The target is a bacterial DNA-(apurinic or apyrimidinic site) lyase, a repair enzyme that cuts DNA where a base is missing. The site addressed here spans several helices and loops, mixing arginines with nonpolar side chains and a proline-rich stretch near the C-terminus.

Target sequence: MPFLSLPHPLDLSATLLGGQSFCWKLLSPGVFQGWIQSLPVRLEYKAGNLSWDNPALSCDQIRQYLSLDLDLPSIFQTFPPLDLHLKAAWQSHSGLRPVREDPWECLSNFICSSLKQILQIQQINDRLRTQLGGTNRVFPSPGVICKAGETALRSCSMGYRARHLAATAKILAENPALLDIPHSLSTPEAAARLETLPGVGPKISRCVLLYAYSRWDAFPIDVWVNRLVWELYFPGKRKPPRLSELELWSAKHFGSHRGLAQLFLFHWYRTGPGARPNSSPKNPLVKRGSRHRS

Starting minibinder, 85 residues: MTEDEREEVAEILRYLEKLLPWYNAGWIPLEFILEVARYLKDNVGPDYEPEGRELREIIDGNIEDPEAQRRLIALLERMIAKLKA

Here is the predicted structure of the unmutated complex.
């Protein structure tokens, strides 16, 4: 069984099930089943070793998918040293990693994420693979989805989102280069390109840039991120910040790695000591333990 | 409209029914209401006329106008009430 010895902690549960990717499921304690590069794989992290059951996946492919090449300790040293919230989030969750998901699968997952919980998006991903992915259950290409059509997508429990996914799949089947985003394109320009696609707004474009393109300055904002920043950084403000205020503030406060800052803060906020309600509700839309960033 | 299409609109309206009290209390900014209202706009059919036409006019118009925003909230509340009738 191939393996990597890691000099740092790794939290597969937070990384694979936390809302970045939706093709993973927990099989048994510490063992996760999913796909990397369209290959089925079981991952296990135990006693400093990351191991997997598919030898067709190289060490480099595993490193890339889990961003194991990324020097997170050095990045976290660049954040404001007086930000004790972010420091606590990092210290509590130093095993959390950003993923590098396939751009098309990532985009498809987030188009389907509107008004959905993580578990529901995972179910949609599973149905797409089962119904349209053939015997190997690969994530269906834009061409496969385009040929299958909206009715087949509705059979995957995505409801009205099927229209958006079908329309986007048609565009990408005809022009796949739209997902070939050059490094020289700025993050705002890359977001604008993605936002030309049906079902893709500012939140979805930034999720895709963060989780599929390693754009660490992409800062996706949903209701939870808005409330988190309001509670932690604006405790005396009577009203939540507007989205434009929050975008500007995040660039000034967190800088060029602001997407990683919110990834860690959000995980810490929903799972740590602040996760328990006190005298005020956090978000009326979902229970805290089941929340998704859609 | 098909039964599936009616249920999809109902899903969106039930989500708005939960969200609007938080907006009215000042606990979430308008942008989150607008996001859901745009999904609603894209999915309403003939069972929701004339409300569907008004929804499109408000969202596709000058939504920065405070009067347009008040009209939107009132319209959404009427559509939720119609769902529950």
């Amino acid at each position: 069984m191939p393996f990597l010895s890691l000099p740092h902690p790794l939290d597969l549960s937070a990384t694979l099930l936390g809302g970045q990717s939706f093709c993973w499921k927990l099989l048994s304690p510490g063992v996760f089943q999913g796909w990397i590069q369209s290959l089925p794989v079981r991952l296990e992290y135990k006693a400093g070793n990351l191991s997997w059951d598919n030898p067709a996946l190289s060490c480099d492919q595993i490193r890339q998918y889990l961003s194991l090449d990324l020097d997170l300790p050095s990045i976290f040293q660049t954040f404001p040293p007086l930000d004790l919230h972010l420091k606590a989030a990092w210290q509590s969750h130093s095993g959390l990693r950003p993923v590098r998901e396939d751009p098309w699968e990532c985009l498809s997952n987030f188009i389907c994420s509107s008004l959905k919980q993580i578990l529901q998006i995972q179910q949609i991903n599973d149905r797409l693979r089962t119904q349209l992915g053939g015997t190997n259950r690969v994530f269906p290409s834009p061409g496969v989805i385009c040929k299958a059509g909206e009715t087949a997508l509705r059979s995957c429990s995505m409801g009205y989102r099927a229209r958006h996914l079908a329309a986007t799949a048609k565009i990408l089947a005809e022009n796949p280069a739209l997902l070939d985003i050059p490094h020289s394109l700025s993050t705002p320009e890359a977001a604008a390109r993605l936002e030309t696609l049906p079902g893709v707004g500012p939140k979805i474009s930034r999720c895709v840039l963060l989780y599929a393109y390693s754009r660490w300055d992409a800062f996706p904002i949903d209701v939870w991120v808005n409330r988190l920043v309001w509670e932690l950084y604006f405790p005396g403000k009577r009203k939540p910040p507007r989205l434009s205020e929050l975008e500007l503030w995040s660039a000034k406060h967190f800088g060029s790695h602001r997407g990683l800052a919110q990834l860690f803060l959000f995980h810490w906020y929903r799972t740590g000591p602040g996760a328990r309600p006190n005298s005020s509700p956090k978000n009326p839309l979902v229970k805290r333990g089941s929340r998704h960033r859609s | 409209m098909t039964e599936d299409e009616r249920e999809e609109v109902a899903e969106i309206l039930r989500y708005l029914e939960k969200l609007l009290p938080w907006y009215n209390a000042g606990w979430i900014p308008l942008e989150f209401i607008l996001e859901v209202a745009r999904y609603l706009k894209d999915n309403v059919g003939p069972d929701y006329e004339p409300e569907g036409r008004e929804l499109r006019e408000i969202i596709d118009g000058n939504i920065e106008d405070p009067e347009a925003q008040r009209r939107l909230i009132a319209l959404l509340e009427r559509m939720i009430a119609k769902l529950k009738a």

The binder meets the site with its first two helices and the loop between them. All structures here are predictions, and the binding outcomes are computed from them, not measured. Each candidate is made from the current lead, initially the starting design, and compared with it.

Binder Glu11, in helix 1, forms a salt bridge with target Arg161. What does Glu11Asp do?

Result: Computed binding goes down, and the change is dropped. The candidate cannot be placed reliably on the target, so its contacts are unknown. Aspartate keeps the charge but may be too short to reach Arg161.

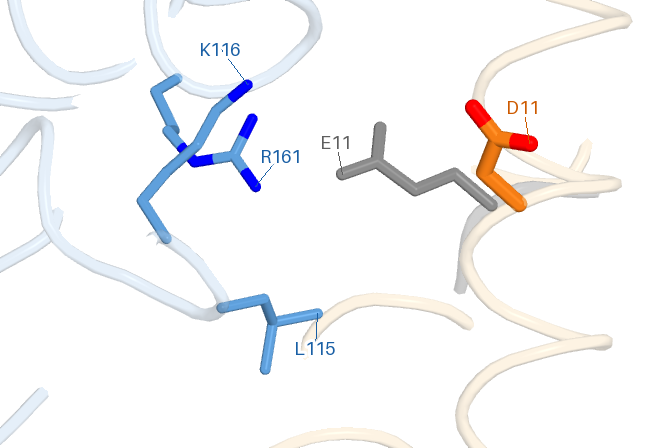
Glu11Asp is overlaid on the starting pose, with the old side chain gray, the new one orange, and target Leu115, Lys116 and Arg161 blue. Only one of the repeated predictions is pictured each time, with dashes for its possible hydrogen bonds; some don't hold up in repeat predictions, and the text doesn't count them.

Binder Glu8, also in helix 1, makes a salt bridge with target Arg154 and rests against Gly159 and Tyr160. How does Glu8Lys fare?

Result: It is expected to be a much weaker binder, and the lead stands. No dependable pose emerges, but a positive lysine would forfeit the salt bridge and probably repel Arg154.

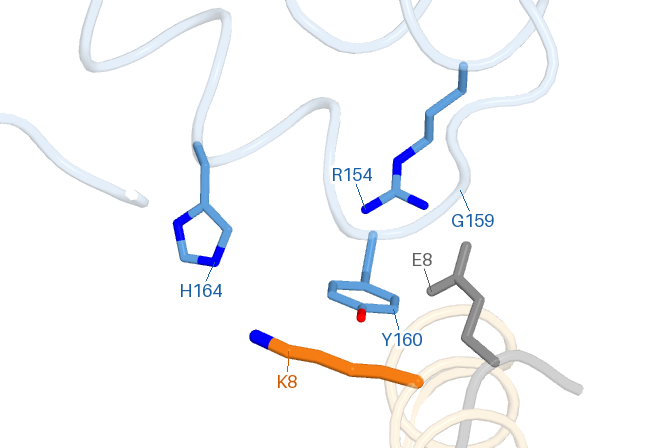
Glu8Lys is shown with target Arg154, Gly159, Tyr160 and His164.

What if Glu8Val puts a small, branched, nonpolar side chain in place of that same partner of target Arg154?

Result: The candidate underperforms in silico and is set aside, its placement uncertain. Valine can neither pair with arginine nor repel it electrostatically, which may be why it costs less than lysine.

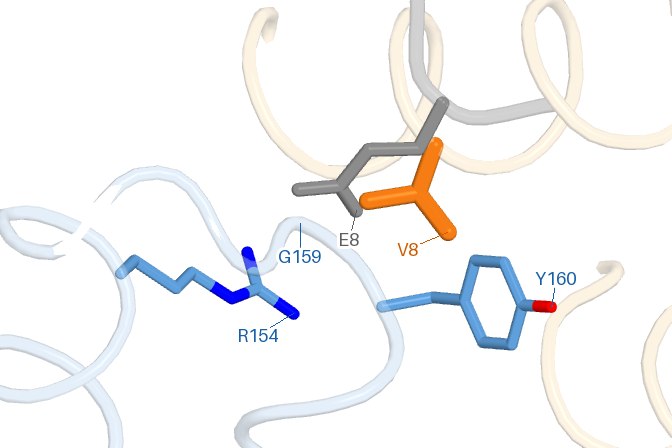
Glu8Val appears beside target Arg154, Gly159 and Tyr160.

In the binder's loop, Gly26 grazes target Trp230 and Pro240, while Pro29 lies against target Asn226 and Pro240. Binder Asp42, in helix 2, hydrogen-bonds through its backbone to target Arg163. What follows from Gly26Ala + Pro29Ala + Asp42Thr?

Result: The modelled interaction gets much weaker, with no trustworthy pose, and none of the changes is kept. Glycine permits unusual backbone angles and proline restricts them, so replacing both may reshape the loop, though no single change can be blamed.

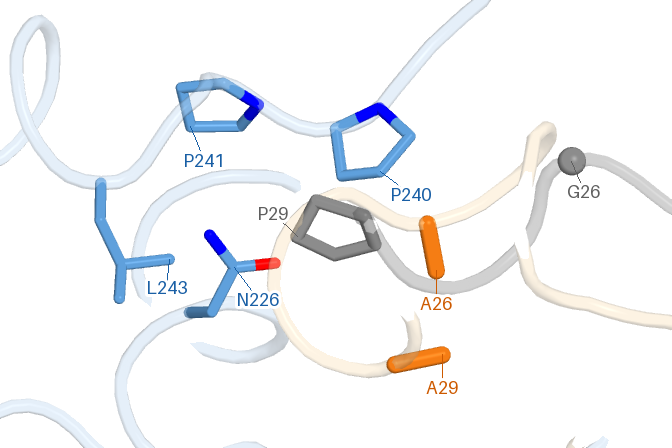
Gly26Ala and Pro29Ala are overlaid on the starting pose near target Asn226, Pro240, Pro241 and Leu243.

Binder Glu31, early in helix 2, leans on target Leu243. How does Glu31Arg compare with the current lead?

Result: Computed binding falls sharply, so glutamate stays. The pose is too uncertain to read, but the new positive charge plausibly conflicts with neighbouring target Arg242.

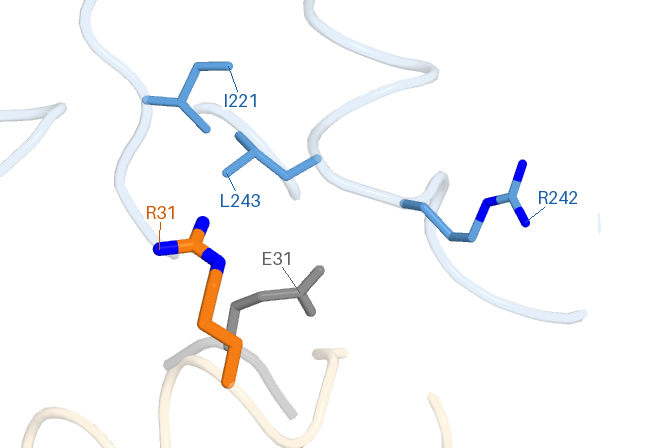
Glu31Arg is drawn with target Ile221, Arg242 and Leu243.

Binder Ile12, in helix 1, sits against target Tyr160. What is the effect of Ile12Tyr?

Result: This candidate is expected to be a weaker binder and is not kept. It has no reliable placement; perhaps the larger ring fits poorly in the space beside Tyr160.

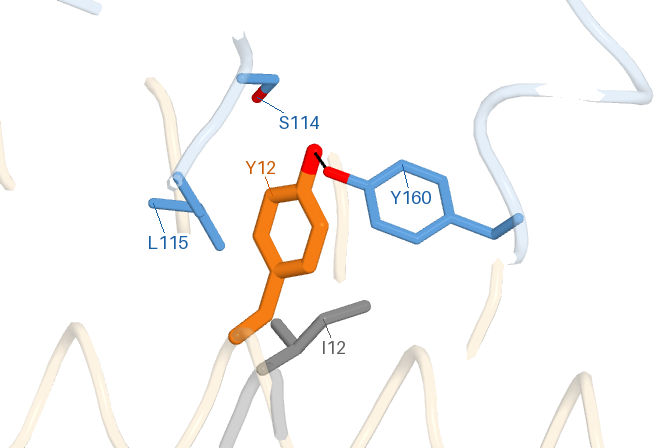
Ile12Tyr is shown near target Ser114, Leu115 and Tyr160.

Binder Trp22, late in helix 1, lies against target Pro281 and Pro284. What happens with Trp22Ile?

Result: The modelled interaction gets weaker, and tryptophan remains. The new contacts cannot be established. Aromatic faces stack well on proline rings, and branched isoleucine probably makes a poor substitute.

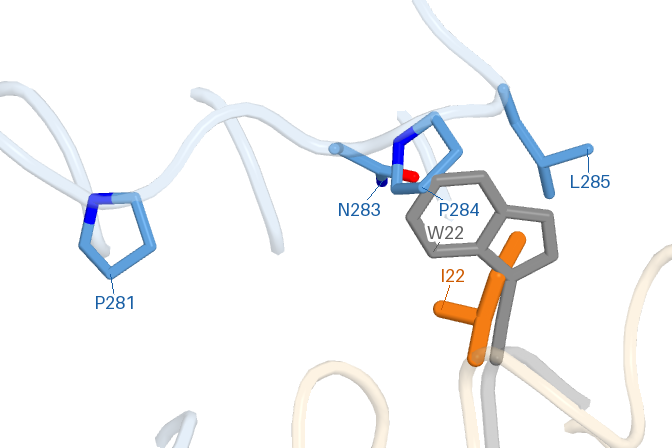
Trp22Ile appears with target Pro281, Asn283, Pro284 and Leu285.

Binder Glu8 still pairs with target Arg154 and touches Gly159 and Tyr160. How does Glu8Asp fare?

Result: Computed binding goes up greatly, and this becomes the current lead. Asp8 keeps the Arg154 salt bridge and the Tyr160 contact, and adds a hydrogen bond to the Tyr160 backbone. Elsewhere, binder Asp4 meets target Arg154 and binder Glu31 and Glu64 form salt bridges with target Arg242, while binder Tyr39 loses its hydrogen bond to target Ser114. Taken with lysine and valine, this suggests that position 8 needs a negative charge, and that the shorter acid can engage both the arginine and the backbone.

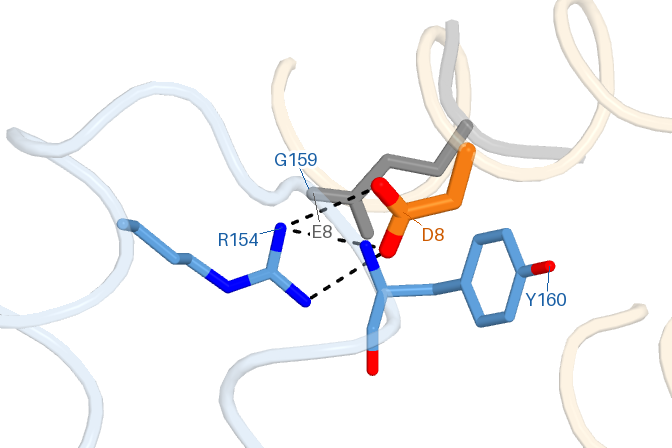
Glu8Asp is drawn beside target Arg154, Gly159 and Tyr160.

With Asp8 in place, binder Glu31 touches target Arg242 and Leu243 and forms a salt bridge with the arginine. What does Glu31Asp do?

Result: It outperforms the current lead in silico and is carried forward. Asp31 keeps those contacts and adds a hydrogen bond to the Leu243 backbone. Binder Asp8 gains a salt bridge with target Arg163, which loses its bond to the backbone of binder Asp42, and binder Trp27 reaches target Lys282 and Asn283. Again, a short acid seems to suit an arginine with accessible backbone beside it.

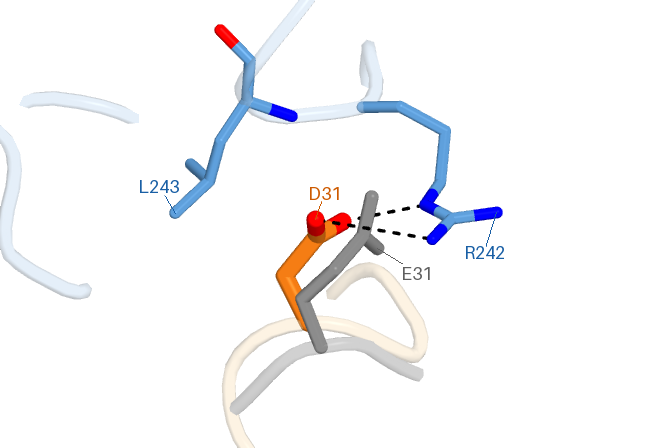
Glu31Asp is shown with target Arg242 and Leu243.

Binder Leu20 in helix 1 and Arg38 in helix 2 make no consistent target contact, and Leu30 in helix 2 only brushes target Arg242. What comes of Leu20Ile + Leu30Phe + Arg38Lys?

Result: Computed binding is about the same, and the lead stands. None of the new side chains engages the target steadily, which probably explains the indifference, although the backbone of binder Asp42 regains its bond to target Arg163.

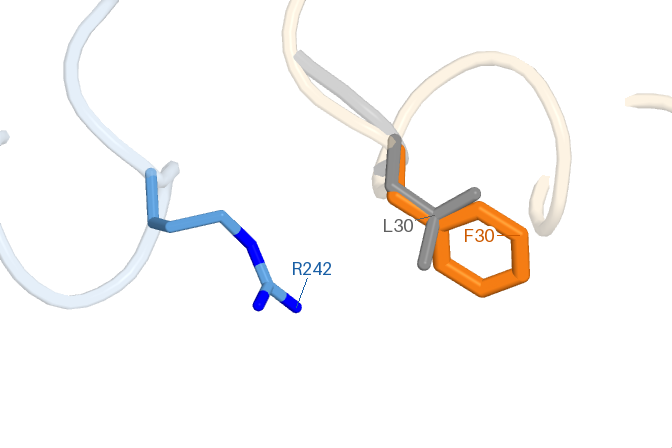
Leu30Phe appears near target Arg242.

Trp27, in the binder's loop, lies along target Pro281, Lys282, Asn283 and Pro284. How does Trp27Asp compare?

Result: The modelled interaction is essentially unchanged, and the change is not adopted. Asp27 only skims target Arg227, Trp230 and Pro240. However, binder Lys18 and Leu19 pick up target Leu285 and Pro284 respectively, and binder Asp42 again bonds to target Arg163. These gains may offset the lost tryptophan contacts.

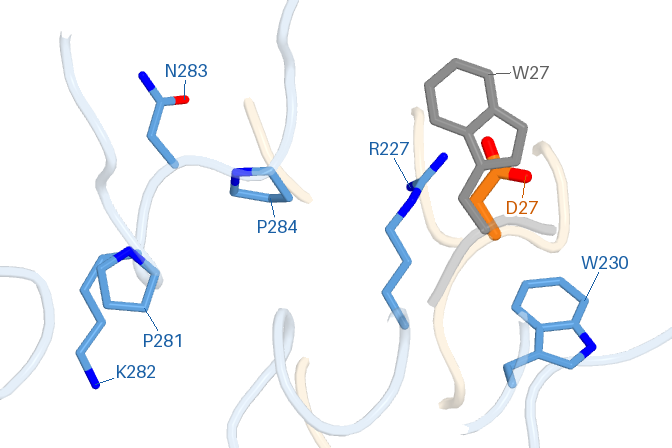
Trp27Asp is drawn with target Arg227, Trp230 and Pro281 through Pro284.

Binder Ala25, in helix 1, has no lasting target contact. In helix 2, Phe32 nestles against target Asp222, Val223, Asn226 and Leu243, and binder Asn43 hydrogen-bonds to target Arg163. What is the effect of Ala25Ser + Phe32Tyr + Asn43Ser?

Result: The candidate roughly ties with the current lead in silico and does not replace it. Tyr32 adds hydrogen bonds to Asn226 and the Asp222 backbone but leaves Leu243. Ser43 only grazes target Tyr160 and Arg163, and Ser25 finds no steady partner. Binder Asp42 recovers its bond to target Arg163, while binder Trp27 loses target Pro284. The gains and losses may cancel.

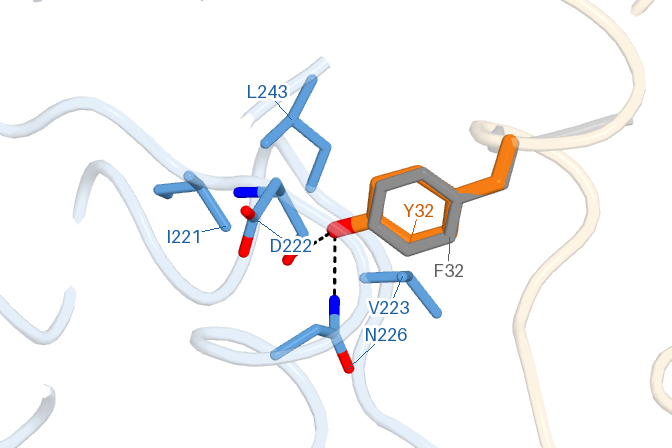
Phe32Tyr is shown among target Ile221, Asp222, Val223, Asn226 and Leu243.

Binder Tyr39, in helix 2, contacts target Ser114, Leu115 and Tyr160, whereas binder Arg14 in helix 1 and Lys41 in helix 2 have no regular target partner. What happens with Arg14Glu + Tyr39Leu + Lys41Ala?

Result: The candidate is expected to be a stronger binder, and all three changes join the lead. Leu39 touches Leu115 and Tyr160, while Glu14 and Ala41 stay out of steady contact. Binder Tyr15 gains target Leu285 and binder Trp22 gains target Lys282. Binder Asp8 loses its bridge to target Arg163, and binder Trp27 leaves target Asn283 and Pro284. Leucine may fit the nonpolar patch better, or a more negative binder may suit this arginine-rich site; the effects cannot be separated.

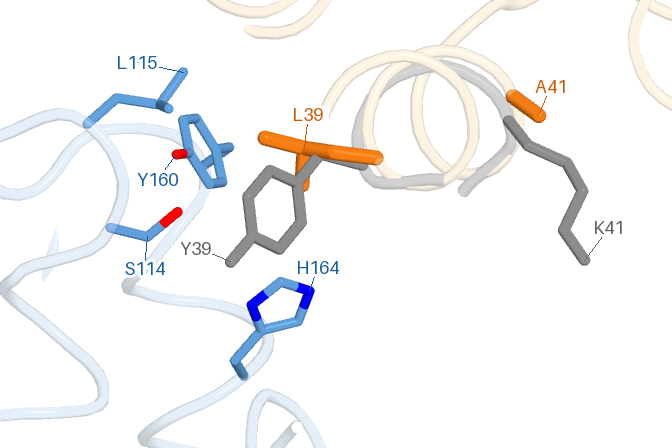
Tyr39Leu and Lys41Ala appear with target Ser114, Leu115, Tyr160 and His164.

Binder Trp27 now rests on target Pro281 and Lys282. What does Trp27Glu do?

Result: Computed binding holds about level, so the lead keeps tryptophan. Glu27 forms a salt bridge with target Arg227 instead, apparently trading ring contacts for a charge pair of similar worth.

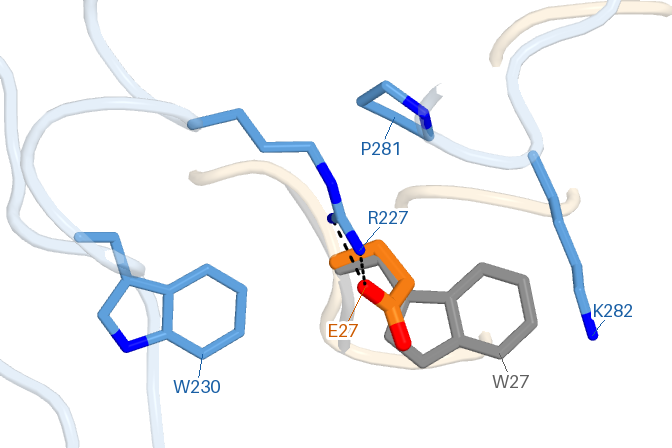
Trp27Glu is drawn near target Arg227, Trp230, Pro281 and Lys282.

Binder Trp22 now lies along target Lys282, Asn283 and Pro284. How does Trp22Phe fare?

Result: The modelled interaction stays much the same, and the lead is retained. Phe22 keeps Asn283 and Pro284 but not Lys282. Since isoleucine underperforms in the starting design, a flat aromatic face may matter more here than ring size.

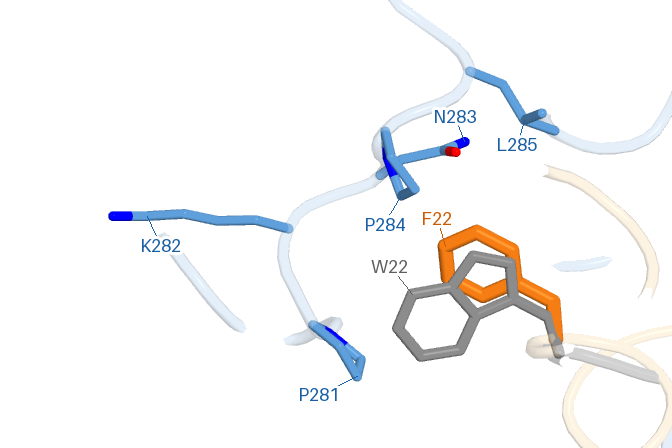
Trp22Phe is shown beside target Pro281 through Leu285.

Binder Leu19, in helix 1, touches target Leu285. Binder Asp31 pairs with target Arg242 and bonds to the Leu243 backbone, and binder Phe32 contacts target Asp222, Val223, Asn226 and Leu243. What follows from Leu19Met + Asp31Gln + Phe32Met?

Result: The candidate underperforms in silico by a wide margin and is discarded. Met19 still touches Leu285, but Gln31 merely rests on Leu243, without the salt bridge or hydrogen bond. Met32 loses Leu243, and binder Pro29 loses target Pro241 and Arg242. Removing the acid is a plausible cause, though the methionines may share responsibility.

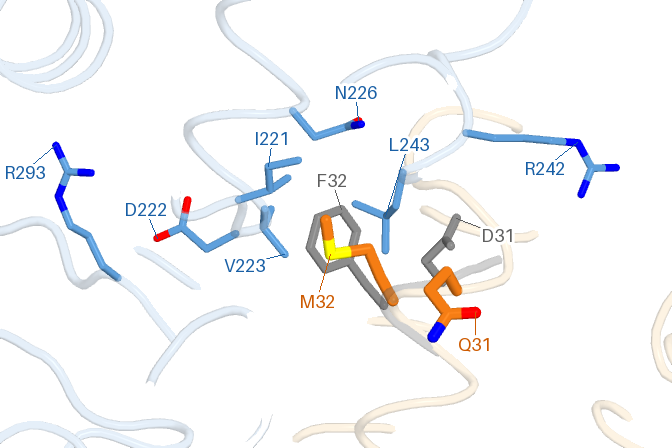
Asp31Gln and Phe32Met appear with target residues including Asp222, Val223, Asn226, Arg242 and Leu243.

The best design overall carries Glu8Asp + Arg14Glu + Glu31Asp + Tyr39Leu + Lys41Ala. Its interface is predicted with confidence, and it is expected to be a much stronger binder than the starting design.

Final sequence: MTEDEREDVAEILEYLEKLLPWYNAGWIPLDFILEVARLLADNVGPDYEPEGRELREIIDGNIEDPEAQRRLIALLERMIAKLKA

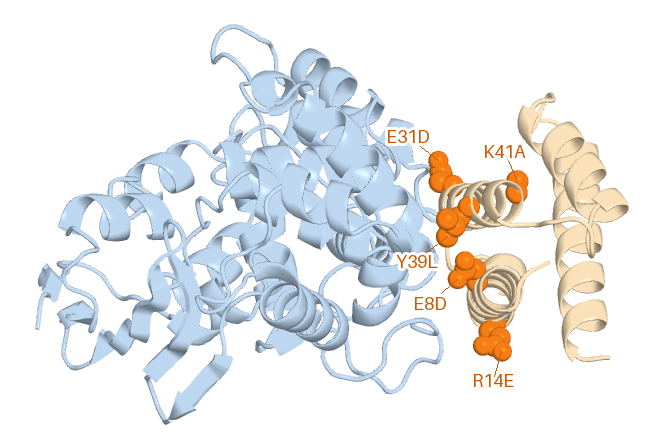
The final complex shows the target in pale blue and the binder in pale orange, with side chains that differ from the start as orange spheres.

The predictions favor a binder that meets this target's arginines with acids of suitable length. Aspartate does best among the residues tried at binder positions 8 and 31, where it pairs with target Arg154 and Arg242 respectively and also bonds to nearby backbone. Position 11, facing target Arg161, prefers the longer glutamate. Binder Asp4 and Glu64 supply further salt bridges, and binder Asn43 hydrogen-bonds to target Arg163.

Around these polar contacts, the models favor binder Ile12 against target Tyr160 and an aromatic ring at position 22 against the proline-rich stretch. Binder Leu39, Phe32 and Pro29 also line the interface, although these positions are varied only alongside others, and position 27 accepts tryptophan or an acid. The predictions argue against positive charge at 8 or 31, valine at 8, tyrosine at 12 and isoleucine at 22. With less certainty about the cause, they also discourage combinations that remove the loop's glycine and proline or the acid at 31.